# Mutations in a minibinder against an ArsR family transcriptional regulator

The target was an ArsR family transcriptional regulator from Verrucomicrobiota.

Target sequence: MPPRSKSFPRLADPSSLVAIYKCLCDLNRLRILHLLREGPLCVCHLQETLGIGPTRTSQQLAFLRKHGMVEVRVCGQWRVYALPEKPGAALSANLACLQDCVTSYPQFAADRAKLAKVRKSICGPEL

Starting binder sequence: GKIEEAAEEILKVISKNTKLSKEEKKILKKFFISILKIIYSLSDESEKEFVEIVSLLIKIYLKRNKISFNKNLEKEIKALLKKFKQ

Modelled complex:
């Protein structure tokens, strides 16, 4: 059978994206994902930047980790969170769109500014 | 129910500004129902947080699928979401 000549449909089926959208359906999880777009962060920097308390920060990170949206590793004495090294195509596309869509939302700009200050004032691992 | 009606209203607003096939409308409605269900069930989010999160997810999904999402469309959708949340 020859392949079909047209794409069906240009829209991705939401059923295949449910886990991703569950993770994106919380402002604090969106904030975490947005901050991690620029590289790994230790839990201390995330906690201080988000300002939502250590318990809520840990709960959101656990939810993201459970659904494969973030990874954690130990770096010296620090727990470091990062986006997956090899995210699937669907996750990659949504994270790219997240970056573009949140640049105008005031909370995300404020988070970037605060992270810059936090990195200068709170010791963390390396890099 | 109430979620399905809100999803249909959001779809009508998008359809005014973008030509959508019958199949694309079906997929978009399914998407709107899914995010409304997920966010509505997650807790007692304030009206502002609900409206902003759902609007942002719609914007992300439309952008991923190369459907335009202008300021006027965003404003109309936020008004619908505000009515839905009460």
């Amino acid at each position: 059978m020859p392949p079909r000549s047209k794409s069906f449909p240009r829209l991705a089926d939401p059923s295949s994206l449910v886990a991703i959208y569950k993770c994106l359906c919380d402002l604090n999880r969106l904030r975490i994902l947005h901050l991690l777009r620029e590289g790994p962060l230790c839990v201390c920097h995330l906690q201080e930047t988000l300002g939502i308390g250590p318990t809520r920060t840990s709960q959101q990170l656990a939810f993201l980790r459970k659904h494969g949206m973030v990874e954690v590793r130990v770096c010296g004495q620090w727990r470091v969170y990062a986006l997956p090294e090899k995210p699937g195509a669907a996750l990659s596309a949504n994270l790219a769109c997240l970056q573009d869509c949140v640049t105008s939302y005031p909370q995300f700009a404020a988070d970037r500014a605060k992270l810059a200050k936090v990195r200068k004032s709170i010791c963390g691992p390396e890099l | 129910g109430k979620i399905e009606e809100a999803a249909e209203e959001i779809l009508k607003v998008i359809s005014k500004n973008t030509k959508l096939s019958k199949e694309e409308k079906k997929i978009l409605k399914k998407f709107f129902i899914s995010i409304l269900k997920i966010i509505y069930s997650l807790s007692d989010e304030s009206e502002k947080e609900f409206v902003e999160i759902v609007s942002l997810l719609i914007k992300i999904y439309l952008k991923r699928n190369k459907i335009s999402f202008n300021k006027n469309l965003e404003k109309e959708i936020k008004a619908l979401l505000k009515k839905f949340k009460q």

All structures and binding effects here are model predictions, and experiments might show otherwise.

## F31M

In the starting design, which served as the first parent, F31 of the binder's helix 2 rested against target P14 and Y21. F31M was predicted to be unfavorable for binding. The candidate could not be placed reliably on the target, perhaps because flexible methionine replaced a flat ring suited to proline and tyrosine surfaces.

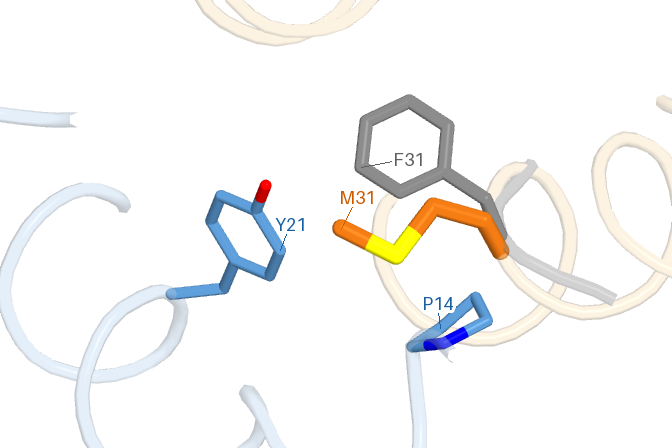
F31M overlaid on the parent's pose near target P14 and Y21, with the old side chain gray, the new one orange and target residues blue. Each close-up shows one of several predicted models, with close polar atoms joined by dashes; some don't hold up in repeat predictions, and the text doesn't count them.

## E24D/L28T/R64K

In binder helix 2, E24 formed a salt bridge with target R10 and, like L28, touched target L11. Binder R64, in helix 3, lay against target A93 and C97. The predictions pointed to a probable loss in affinity, and the binding geometry became uncertain. All three replacements were smaller and may have fallen short of their partners.

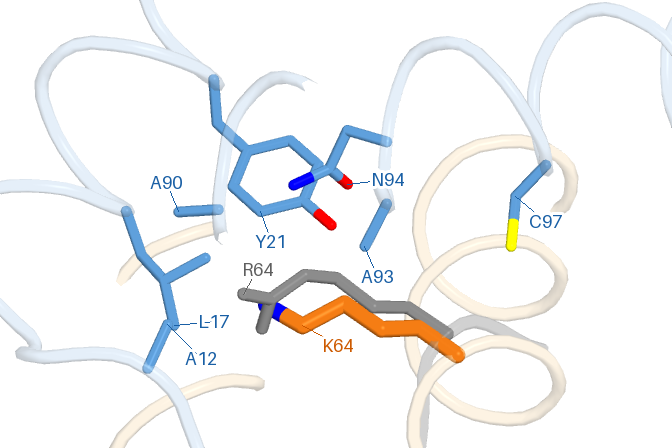
R64K with nearby target residues, including A93, N94 and C97.

## S21T/I38E

Binder loop residue S21 had no stable target contact, while I38 in helix 2 met target K22 and C25. With S21T/I38E in place, predicted binding was about the same as for the parent, which was retained. T21 made no stable contact either, and E38 kept both neighbors, suggesting that this site tolerated a charge.

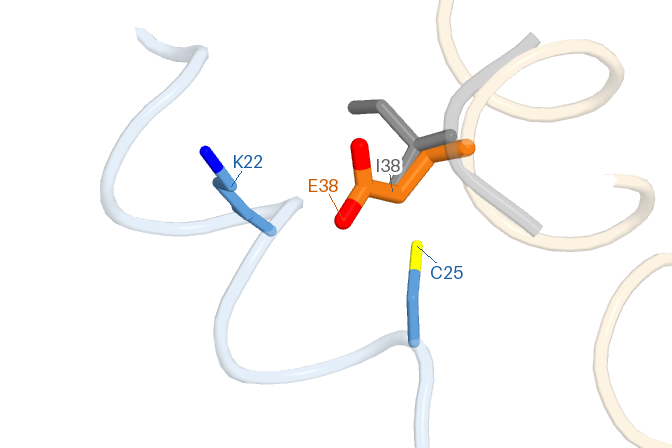
I38E beside target K22 and C25.

## L56I/L57Y

In binder helix 3, L56 contacted target C101, V102 and F108, and L57 contacted target L24 and C25. Predicted binding suffered with L56I/L57Y, and no dependable arrangement of the complex emerged. Either isoleucine's branching near the backbone or tyrosine's bulk could have disturbed the fit to this nonpolar surface.

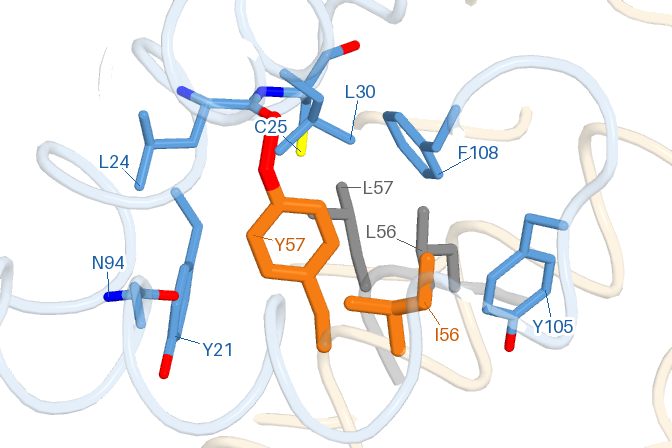
L56I/L57Y among target residues including L24, C25, Y105 and F108.

## E24L/I60L/I67L

Binder E24 and loop residue I67 both touched target R10 and L11, while I60 in helix 3 sat against target C97, L98 and C101. The combination was computed to be unfavorable, leaving the binder's position unresolved. Leucine could not preserve E24's salt bridge, although the altered shapes at 60 and 67 may also have mattered.

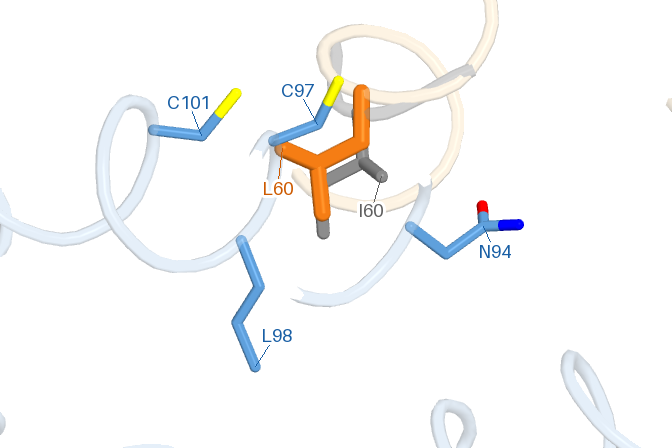
I60L overlaid on the parent's pose near target N94, C97, L98 and C101.

## L56E/K63M/N65F

Along binder helix 3, L56 occupied its nonpolar patch, K63 formed a salt bridge with target D100, and N65 hydrogen-bonded to the backbone of target A12. The modelled result was a likely drop in affinity, with no trustworthy binding mode. Burying a charge at 56 or removing either polar interaction could have been responsible.

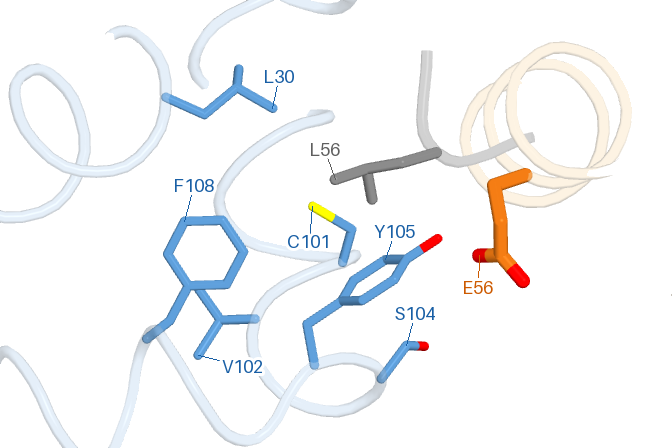
L56E near target residues including C101, V102, Y105 and F108.

## K59I

Binder K59, in helix 3, leaned on target C101. With K59I, predicted binding was weaker than for the parent, and the model did not settle on an interface. The contacts offered no clear explanation, though this position may prefer an unbranched side chain with a polar tip.

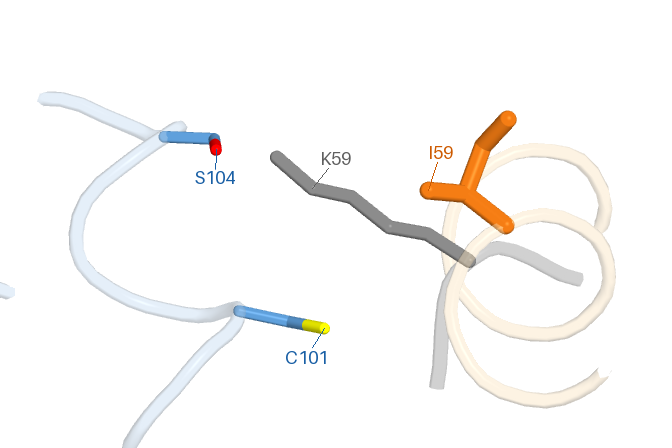
K59I beside target C101 and S104.

## F31L/E52A

Binder F31 touched target P14 and Y21, and E52 in helix 3 touched target Y105. Binding declined in the predictions for F31L/E52A, and the docking was uncertain. Losing the ring may have hurt, as with F31M, but alanine also offered less surface to target Y105. The starting design remained the parent.

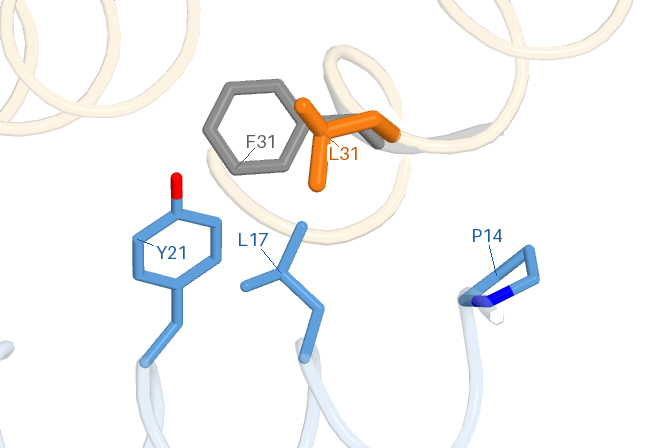
F31L near target P14, L17 and Y21.

## I38E/E52M/K59Q

Binder I38 contacted target K22 and C25, E52 contacted target Y105, and K59 contacted target C101. The combination was predicted to be strongly favorable and became the parent.

E38 and Q59 kept their predecessors' contacts, while M52 reached target L27 as well as Y105. Binder L42 lost its packing against target C25. Methionine plausibly suited the leucine and tyrosine surfaces better than glutamate had. I38E had appeared neutral alongside S21T, which pointed toward positions 52 and 59, but neither was tested alone.

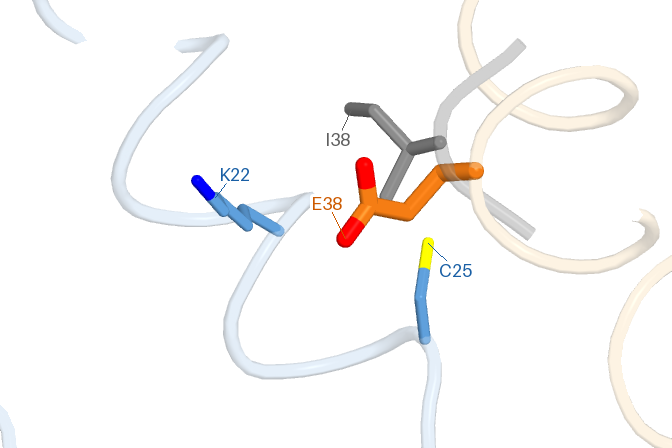
I38E with target K22 and C25.

## E38G/E49K

Binder E38 lay against target K22 and C25, and E49 in helix 3 against target L27. The model indicated a probable large loss in affinity. G38 made no stable contact, whereas K49 still touched target L27 and binder Q59 gained a hydrogen bond to target Y105. Glycine probably removed useful packing and loosened helix 2, although the charge reversal at 49 could have contributed.

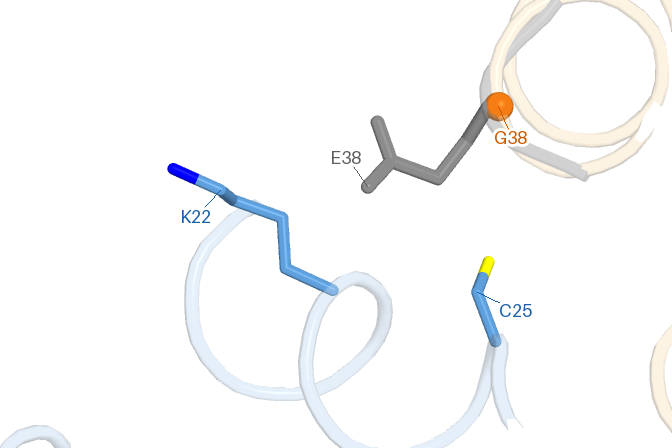
E38G near target K22 and C25.

## K78E

Binder K78, in helix 4, only grazed target Y105. With K78E, computed binding was essentially unchanged, and the parent was kept. E78 remained peripheral, which likely explained the tolerance for reversed charge. The hydrogen bond from binder Q59 to target Y105 appeared here too, without evident benefit.

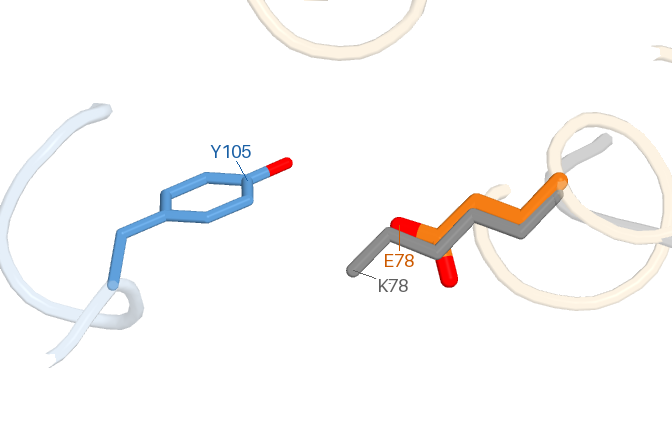
K78E near target Y105.

## F31G

In this parent, binder F31 packed against target Y21. Predicted binding suffered severely with F31G, and no credible complex was obtained. Glycine removed the ring and may have destabilized the helix, consistent with a need for phenylalanine's shape here.

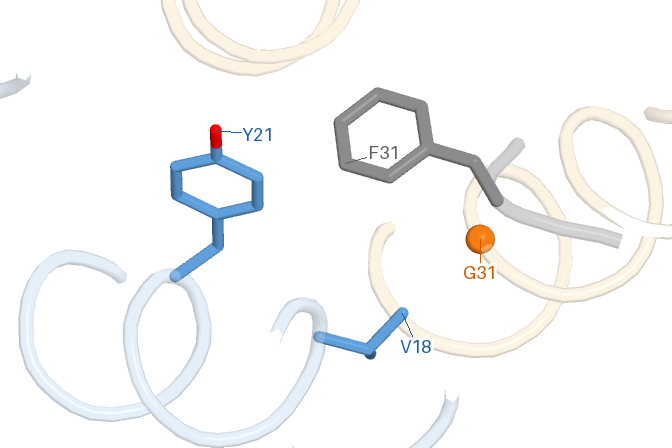
F31G near target V18 and Y21.

## L56F/R64E

Binder L56 was surrounded by target C101, V102, Y105 and F108, and R64 touched target A93. L56F/R64E was modelled as highly unfavorable, with the binder's placement left in doubt. Phenylalanine may have crowded a site fitted to leucine, but the charge reversal at 64 could not be ruled out.

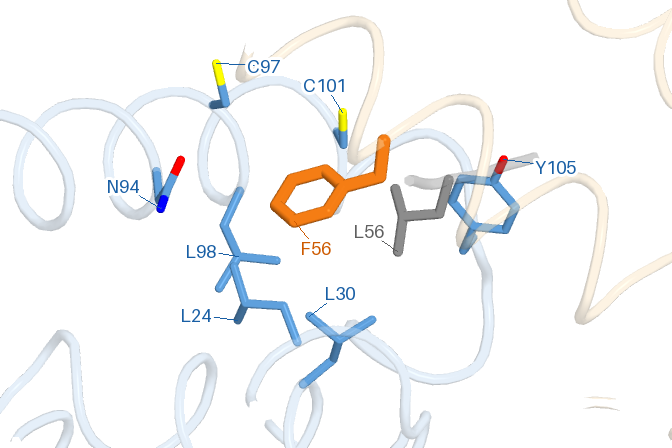
L56F among target residues including L30, L98, C101 and Y105.

## S34F

Binder S34, in helix 2, made no lasting contact with the target. The prediction for S34F was a probable gain in affinity, and this candidate became the parent. F34 packed against target V18, Y21 and K22. Its ring likely covered nonpolar surface that serine could not reach, including the hydrocarbon portion of the lysine.

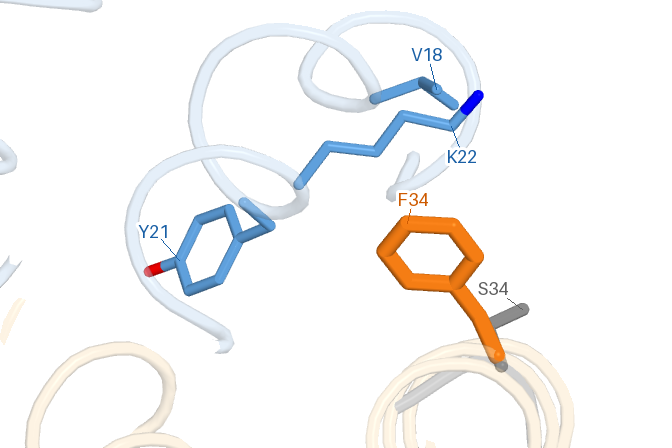
S34F beside target V18, Y21 and K22.

## K30E/L42N

Binder K30, in helix 2, formed a salt bridge with target D13 and touched target P14, while loop residue L42 brushed target C25. With K30E/L42N, predicted binding was stronger than for the parent, and both mutations were carried forward.

E30 had no stable target contact, N42 lightly touched target D26, and binder R64 gained packing against target N94. These changes did not readily explain the gain, but the salt bridge appeared dispensable.

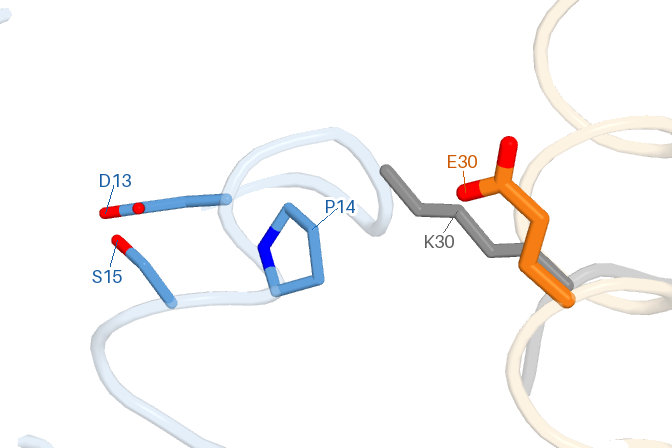
K30E near target D13, P14 and S15.

## F34M/E49L/L56F

Binder F34 covered target V18, Y21 and K22, E49 touched target L27, and L56 contacted target C101, V102, Y105 and F108. Predicted binding deteriorated sharply, and the candidate lacked a well-defined position on the target. Crowding at 56 was again plausible, as was the loss of the ring at 34 or the charge at 49.

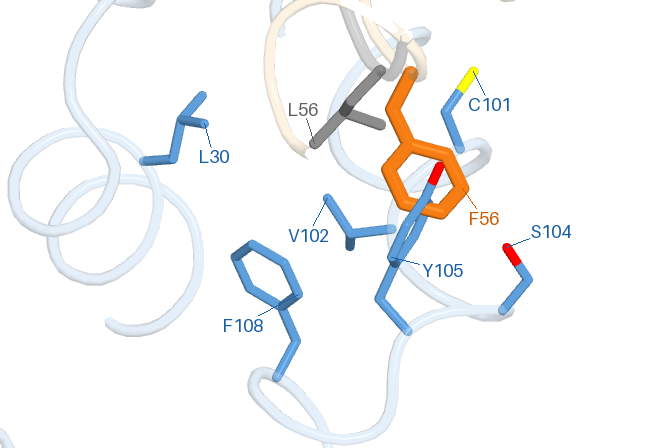
L56F overlaid on the parent's pose near target residues including C101, V102, Y105 and F108.

## Final design

The best design carried K30E/S34F/I38E/L42N/E52M/K59Q. It was predicted to bind far better than the starting design, with a confidently modelled interface.

Final binder sequence: GKIEEAAEEILKVISKNTKLSKEEKKILKEFFIFILKEIYSNSDESEKEFVMIVSLLIQIYLKRNKISFNKNLEKEIKALLKKFKQ

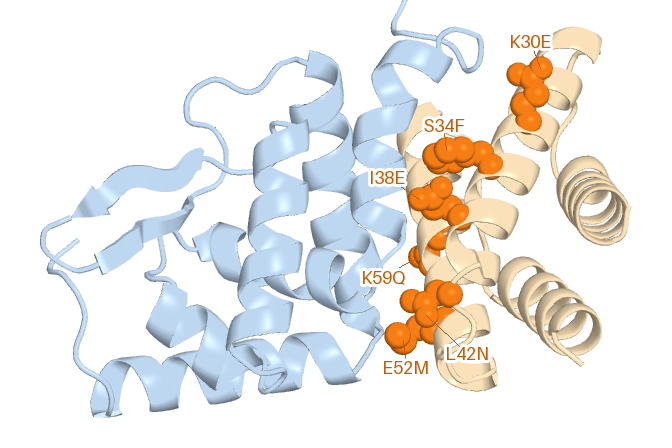
The final complex, with the target pale blue, the binder pale orange and side chains differing from the start shown as orange spheres.

## What the predictions favored

The predictions favored a mainly nonpolar face on binder helices 2 and 3. Phenylalanines at 31 and 34 covered target Y21 and its surroundings, and single mutations supported both. Binder I35, I39, I53 and L57 gathered around target C25, while L56 and I60 met the patch around target C101. Every candidate replacing L56 fared worse, though each also carried other mutations.

Methionine at binder position 52, spanning target L27 and Y105, and glutamine at 59 were favored in combination with E38. Position 38 accepted isoleucine or glutamate against target K22 and C25. At the edges, binder E24, L28 and N65 touched target L11, and K63 and R64 lay along target A93 to C101; grouped mutations that included these residues were unfavorable.

The predictions argued against removing the ring at 31 or placing isoleucine at 59 and, less directly, against glycine at 38, lysine at 49, and charge or extra bulk at 56. Overall, they favored covering unused nonpolar target surface while preserving the shapes of side chains already well packed.